Fitting a small helical binder to a bacterial ester cyclase

A tryptophan sits in a surface loop of this bacterial ester cyclase, between a glutamate and a serine. Nearby lie a stretch of helix and another loop carrying valine, leucine and proline. This was the site for a 75-residue minibinder, which was altered one variant at a time, each built on and compared with the best design so far, the incumbent. None of these binders was made or tested, so all structures and binding effects are predictions.

The target sequence: MTAVDDITTLRRRREAVVNQHAEAENRHDVKATIATFHRPRYEVNGEPLDGEEAVRELLQGLMDGFPDFHIAMGKMRHADDAVFGEGVITGTHDGEWSGIPATGRRVEFPVVGIFEFDGDRLLCEKVYFDTATVLTQIGVLPAPS

The starting binder: SEREERRKLRIIRSWLAILRQAIAKGIDLDAVVRRMRKVFGIDASVMAEAYEAYRRRGDTPEEILRRLEEAAAEA

Predicted structure:
């Protein structure tokens, strides 16, 4: 077994974990989503959410705010210790989210996820997106004039 | 109640985050506050009135945000 075969196998296993994670999110299964982590941890636009309680609150808030939340995963790219995933998030703002009352407006925006690994164990998901795009789509920010 | 107080804190944090984004994007804060009044309804009153008071004093958008952040920290 060569070093190239070991790397290819590891990348395949990491992608399977990322897909399992995204599929659980798309089922709105907070418990299954948390279970894909070795120890649950997110960072959202640089803000850390550490441990099961914080991650549960994040995920539950997302699903409550957007009952039709969906992420369409696109291209995955690999680094030595991470998988970079491009995706598009869609949903309808039909519940309170991040303290903002339901607006009934639809969102659709690109996102990048950086899934950090030790071997095939998922350690953290770092999520990046343009907050102003989302706030404009739900109507709390006007478009720039 | 404790539940109502946590809800009010989430709203205040949300307001401050929205204003921060607006400043970063060069968006007119008056327009943002008008929209936030519509979206938040009665829950907007305290923050919107504080904003308007600082606005009337001629504070810059950055100064207004700082003062609102200070006021929120005291509460």

At the start, the binder's first helix laid I18 against target I100, L135 and V140, while its R10 and K25 formed salt bridges with target E96 and D130. Binder I27, in the connecting loop, met target L141 and P142. The second helix ran across the target's G139 to P142 loop toward P101 and T103.

Under M36L, the binder's predicted affinity moved sharply upward. The methionine, in the second helix, had only grazed target V140, whereas leucine settled against it, and binder F40 gained a contact with target G99. Leucine is branched and less flexible than methionine, which may have made it a snugger partner for the nonpolar valine. This variant became the incumbent.

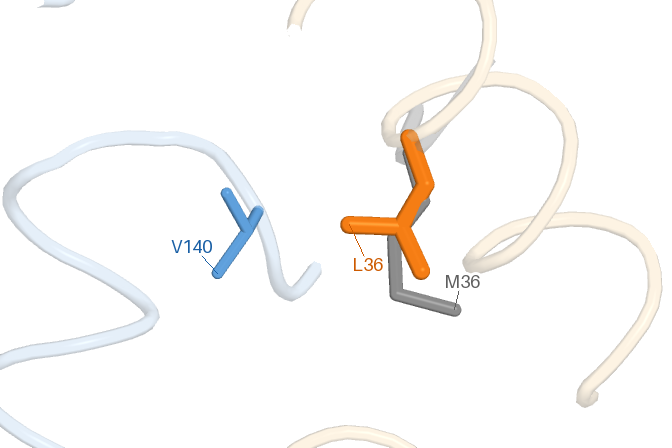
M36L beside target V140, with the old side chain in gray, the new one in orange and the target in blue. The close-ups each come from a single predicted structure, whose polar contacts are dashed; the text counts only contacts that most of the models share.

Introducing I12V/A17F/I18V into the first helix increased the modelled affinity. Alanine 17 had made no lasting contact, but the phenylalanine reached target S98, T131 and L135. Binder V18 kept target L135 and V140 while giving up I100, and position 12 stayed off the interface. The new ring seems the likeliest contributor, though the substitutions were not separated here. All three were carried forward.

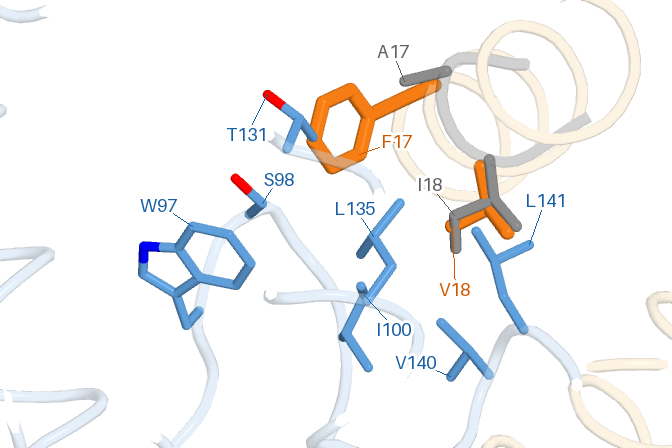
I18V and A17F with target W97, S98, I100, T131, L135, V140 and L141.

Next came A22V/K25E/R35K, whose predicted binding was far weaker than the incumbent's. It could not be placed reliably on the target, so only the old contacts offer clues. Binder A22 had brushed target L141, K25 had paired with D130, and R35 had hydrogen-bonded to the G139 backbone. Putting a negative charge near the aspartate or shortening the arginine could each have hurt.

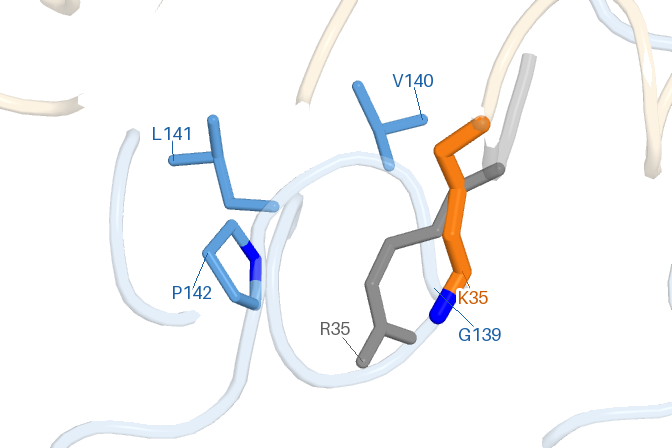
R35K with target G139, V140, L141 and P142.

Under R35H alone, computed affinity fell steeply. Histidine kept the hydrogen bond to the backbone of target G139 but no longer lay along V140, L141 and P142, and new contacts elsewhere did not compensate. This suggests that the arginine's value lay largely in its long side chain covering a nonpolar loop.

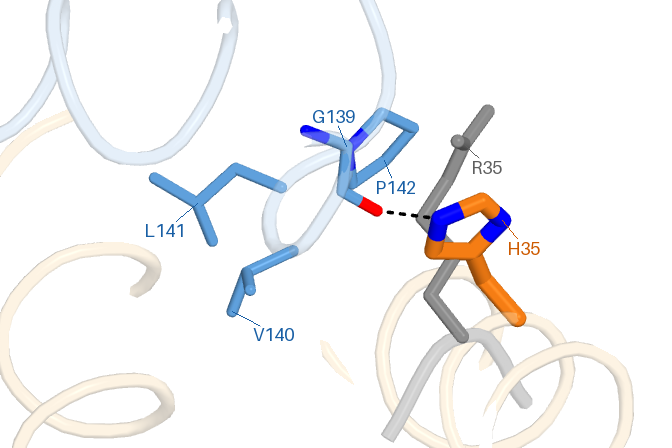
R35H beside the target loop from G139 to P142.

Introducing V18P/A31V/F40D greatly decreased the expected affinity and left no dependable bound structure. Binder V18 had rested on target L135 and V140, and F40 on G99, I100 and P101, while A31 hardly reached P142. Proline tends to break helices, and aspartate is costly to bury against nonpolar groups, so either could explain the loss.

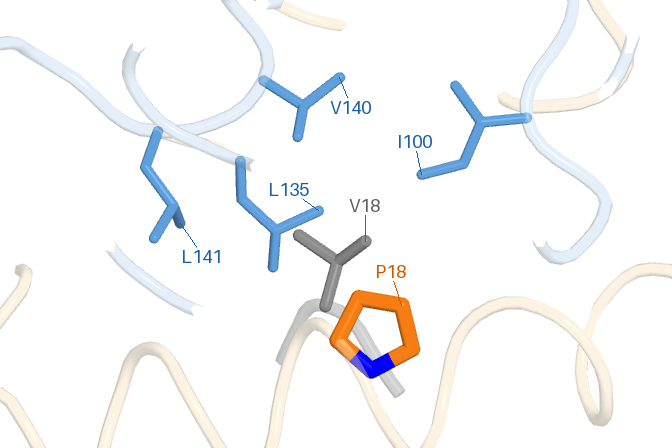
V18P, laid onto the earlier design's pose, with target I100, L135, V140 and L141.

For S14G/Q21E, predicted binding was stronger than the incumbent's. Glycine gave up the serine's hydrogen bond to the backbone of target S98, but binder F17 now reached target W97 and I100, and V18 also met I100, perhaps because the first helix could sit closer. Binder E21 kept the glutamine's contacts with target T131 and L135 and added A132, including a backbone hydrogen bond, despite the like charge of D130 nearby. Binder R35 lost its bond to target G139. Both substitutions were kept, their separate shares unknown.

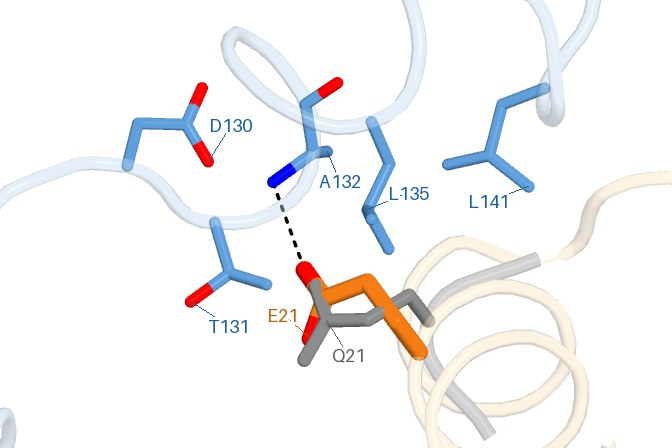
Q21E with target D130, T131, A132, L135 and L141.

Under L36F, the modelled affinity dropped a long way. Leucine had fitted against target V140, but the larger phenylalanine only skimmed it, as methionine had. The position appears to reward leucine's compact shape more than nonpolar bulk.

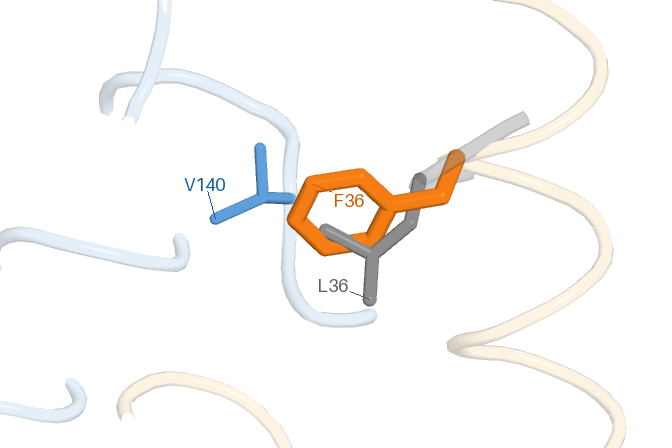
L36F next to target V140.

Introducing F17T/I27S decreased the predicted affinity. The binder's ring had spanned target W97, S98, I100, T131 and L135, whereas threonine scarcely reached L135. In the binder's loop, serine kept target P142 but lost L141. Both substitutions removed nonpolar surface, a plausible cause, though binder E21 and K25 also lost their polar links to the target.

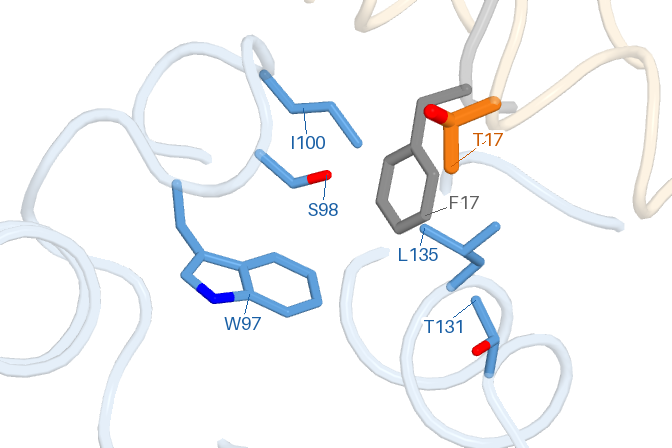
F17T with target W97, S98, I100, T131 and L135.

The E21L/A22L variant was computed to bind far more weakly than the incumbent, and its position on the target was uncertain. A leucine side chain cannot supply the hydrogen bond that binder E21 had made to target A132. The other leucine may have been crowded where A22 had just reached target L141. Both variants that enlarged position 22 fared badly, but neither changed it alone.

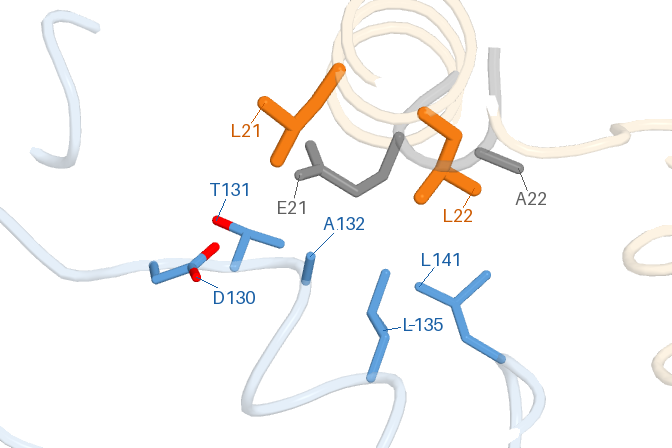
E21L and A22L with target D130, T131, A132, L135 and L141.

Under K25A, predicted affinity hardly moved, and the incumbent stayed. Alanine removed the salt bridge from the first helix to target D130 and made no stable contact of its own. Exposed salt bridges often contribute little because water competes for both charges. Binder E21 also no longer sat close to target D130, which may have offset any loss.

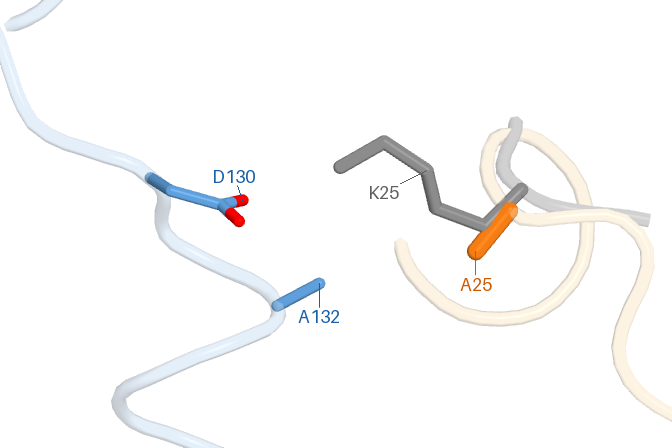
K25A with target D130 and A132.

Introducing E21H/I27M lowered the expected affinity. Histidine still leaned on target T131 and L135 but lost A132 and its backbone hydrogen bond, while methionine kept the isoleucine's contacts with target L141 and P142. Binder V18 also parted from target L135. That hydrogen bond is unlikely to be the whole explanation, since K25A had lost it without evident cost.

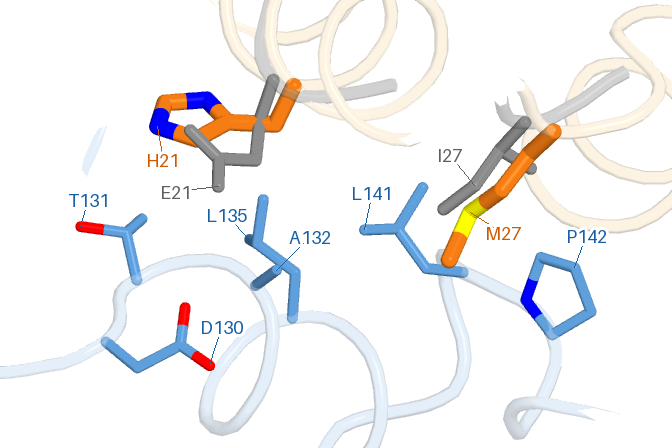
E21H and I27M with target D130, T131, A132, L135, L141 and P142.

With F17L/I27M/F40Q, modelled binding was much weaker than the incumbent's. Binder L17 held on to target T131 and L135 but lost W97, S98 and I100. Binder M27 again preserved the loop contacts, and Q40 stayed on target P101 while adding a hydrogen bond to the G99 backbone. Losing the aromatic rings probably outweighed that new bond.

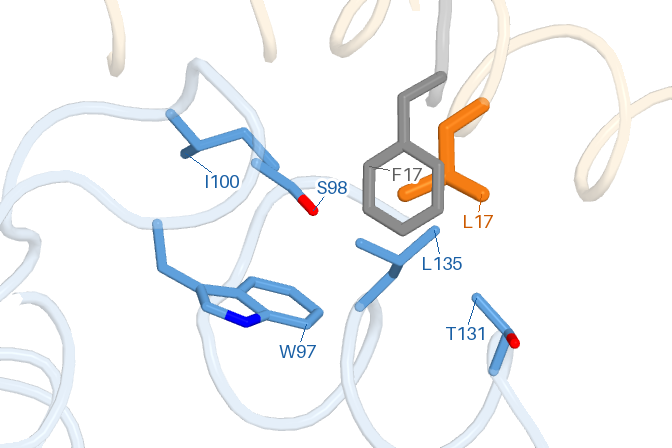
F17L with target W97, S98, I100, T131 and L135.

Under F40R, the predicted affinity moved downward. Phenylalanine in the second helix had rested against target P101, whereas arginine made only glancing contact with P101 and A102. Aromatic faces pair well with proline rings, and a flexible, charged side chain was presumably a poor replacement.

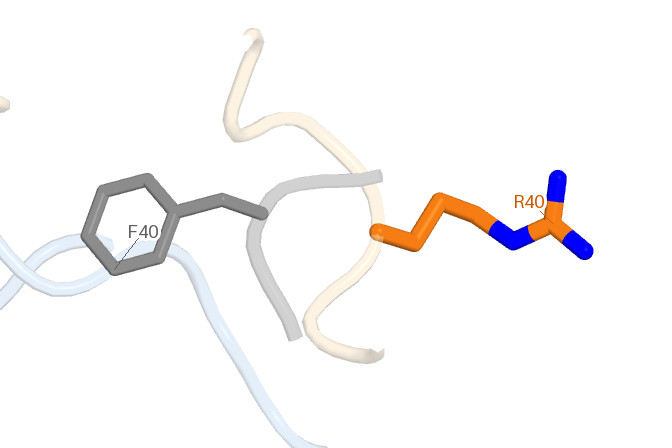
F40R, with the old binder laid onto the new pose and no target residue close enough to be drawn.

Introducing I11S/R35L/V39A sharply decreased the computed affinity, and no trustworthy bound arrangement emerged. Binder I11 had been only marginally in touch with target G99, but R35 had covered V140, L141 and P142, and V39 had sat among P101, T103 and V140. Shortening both second-helix residues may have removed too much of that helix's grip.

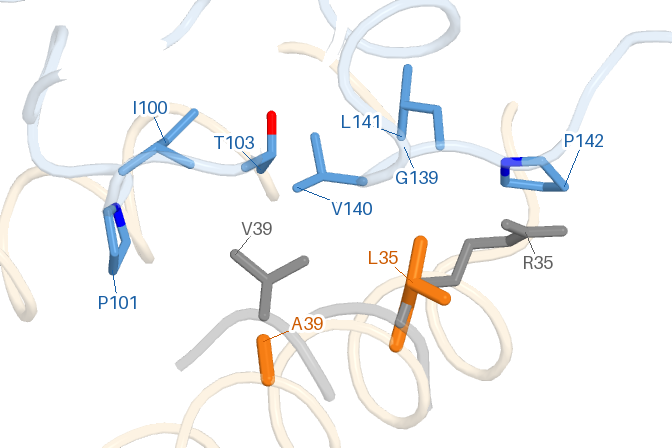
R35L and V39A, laid onto the earlier design's pose, with target I100, P101, T103 and G139 to P142.

The G14S/F17S variant had far weaker predicted binding than the incumbent. Restoring binder S14 brought back the hydrogen bond to the backbone of target S98, but S17 kept none of the ring's contacts, and V18 lost target I100. The recovered bond apparently could not replace a broad nonpolar contact.

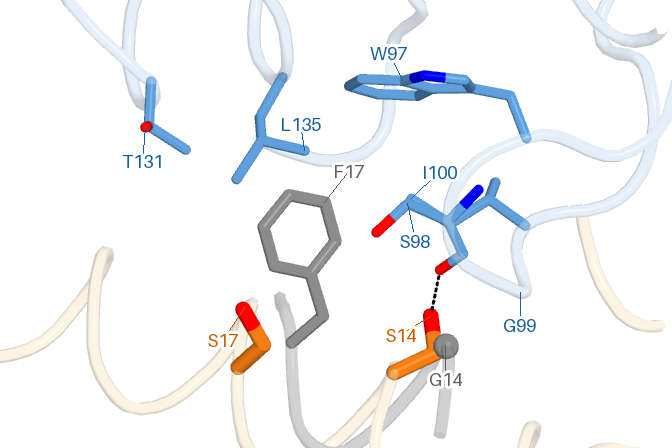
G14S and F17S with target W97, S98, G99, I100, T131 and L135.

Under F17Q, modelled affinity declined. Glutamine hydrogen-bonded to target S98 but abandoned W97, I100, T131 and L135, and binder V18 and E21 lost contacts too. With position 17 changed alone, this was the clearest evidence that the phenylalanine mattered, probably by bridging the target's tryptophan loop and its helix.

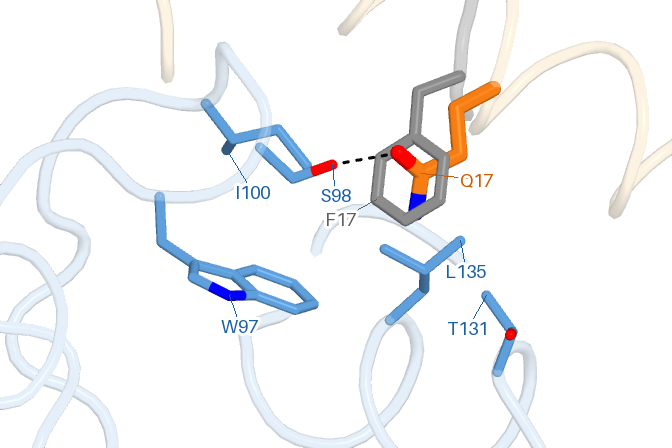
F17Q with target W97, S98, I100, T131 and L135.

Introducing V39F greatly reduced the predicted affinity. Valine had nestled against target P101, T103 and V140, yet the larger ring found no consistent contact. Binder I11 and W15 gained contacts around target P101, while binder F17 lost W97 and R35 lost V140. The ring seems to have been too large for the space, shifting the binder.

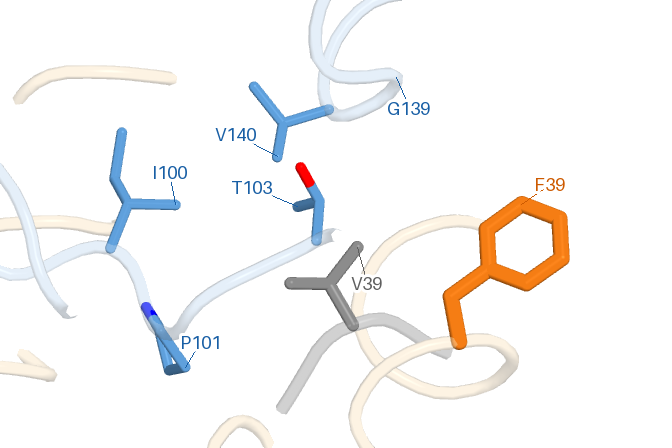
V39F with target I100, P101, T103, G139 and V140.

For K25M, expected binding was on par with that of the incumbent, which was retained. Methionine traded the salt bridge with target D130 for a contact with A132, and binder E21 lost its hydrogen bond there. Together with K25A, this suggests that the lysine's charge was dispensable.

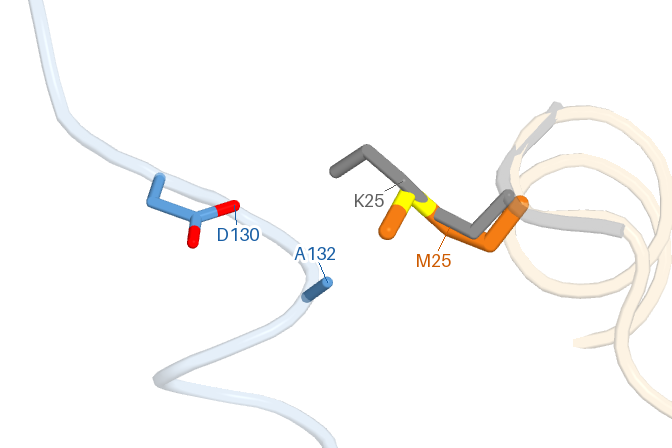
K25M with target D130 and A132.

The best design overall was I12V/S14G/A17F/I18V/Q21E/M36L. It was predicted to bind far better than the starting binder, with a confidently modelled interface.

Its sequence: SEREERRKLRIVRGWLFVLREAIAKGIDLDAVVRRLRKVFGIDASVMAEAYEAYRRRGDTPEEILRRLEEAAAEA

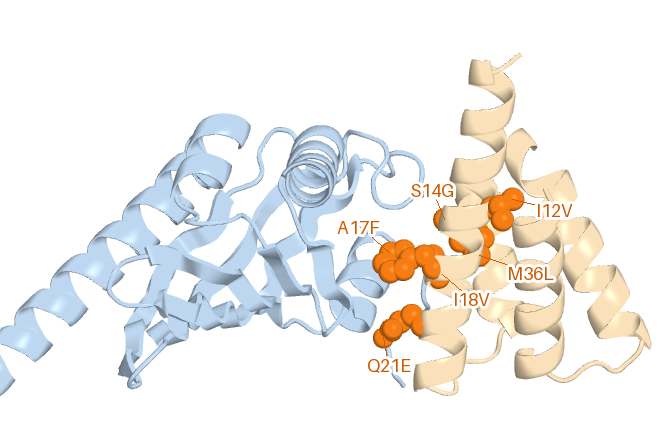
The whole final complex, with the target in pale blue, the binder in pale orange and side chains that differ from the start as orange spheres.

The predictions favor a binder that covers the target's nonpolar I100, P101, L135, V140 and L141 with closely fitted side chains. On the first helix, that means phenylalanine at 17, reaching from target W97 to L135, beside a modest nonpolar residue such as valine at 18. Glycine at 14 and glutamate at 21 were favored as a pair, while position 25 accepted lysine, alanine or methionine. On the second helix, the predictions favor arginine at 35 lying along target V140 to P142, leucine at 36 against V140, a compact valine at 39, and phenylalanine at 40 against P101. Isoleucine at binder position 27 and alanine at 22 are reasonable to keep, though neither was changed in isolation.

The predictions argue against aromatic bulk at binder positions 36 and 39, shorter residues at 35, small or polar residues at 17, and charge at 40. They also discourage trading a well-fitted nonpolar contact for a hydrogen bond at position 17, where the ring's broad reach appeared to be worth more.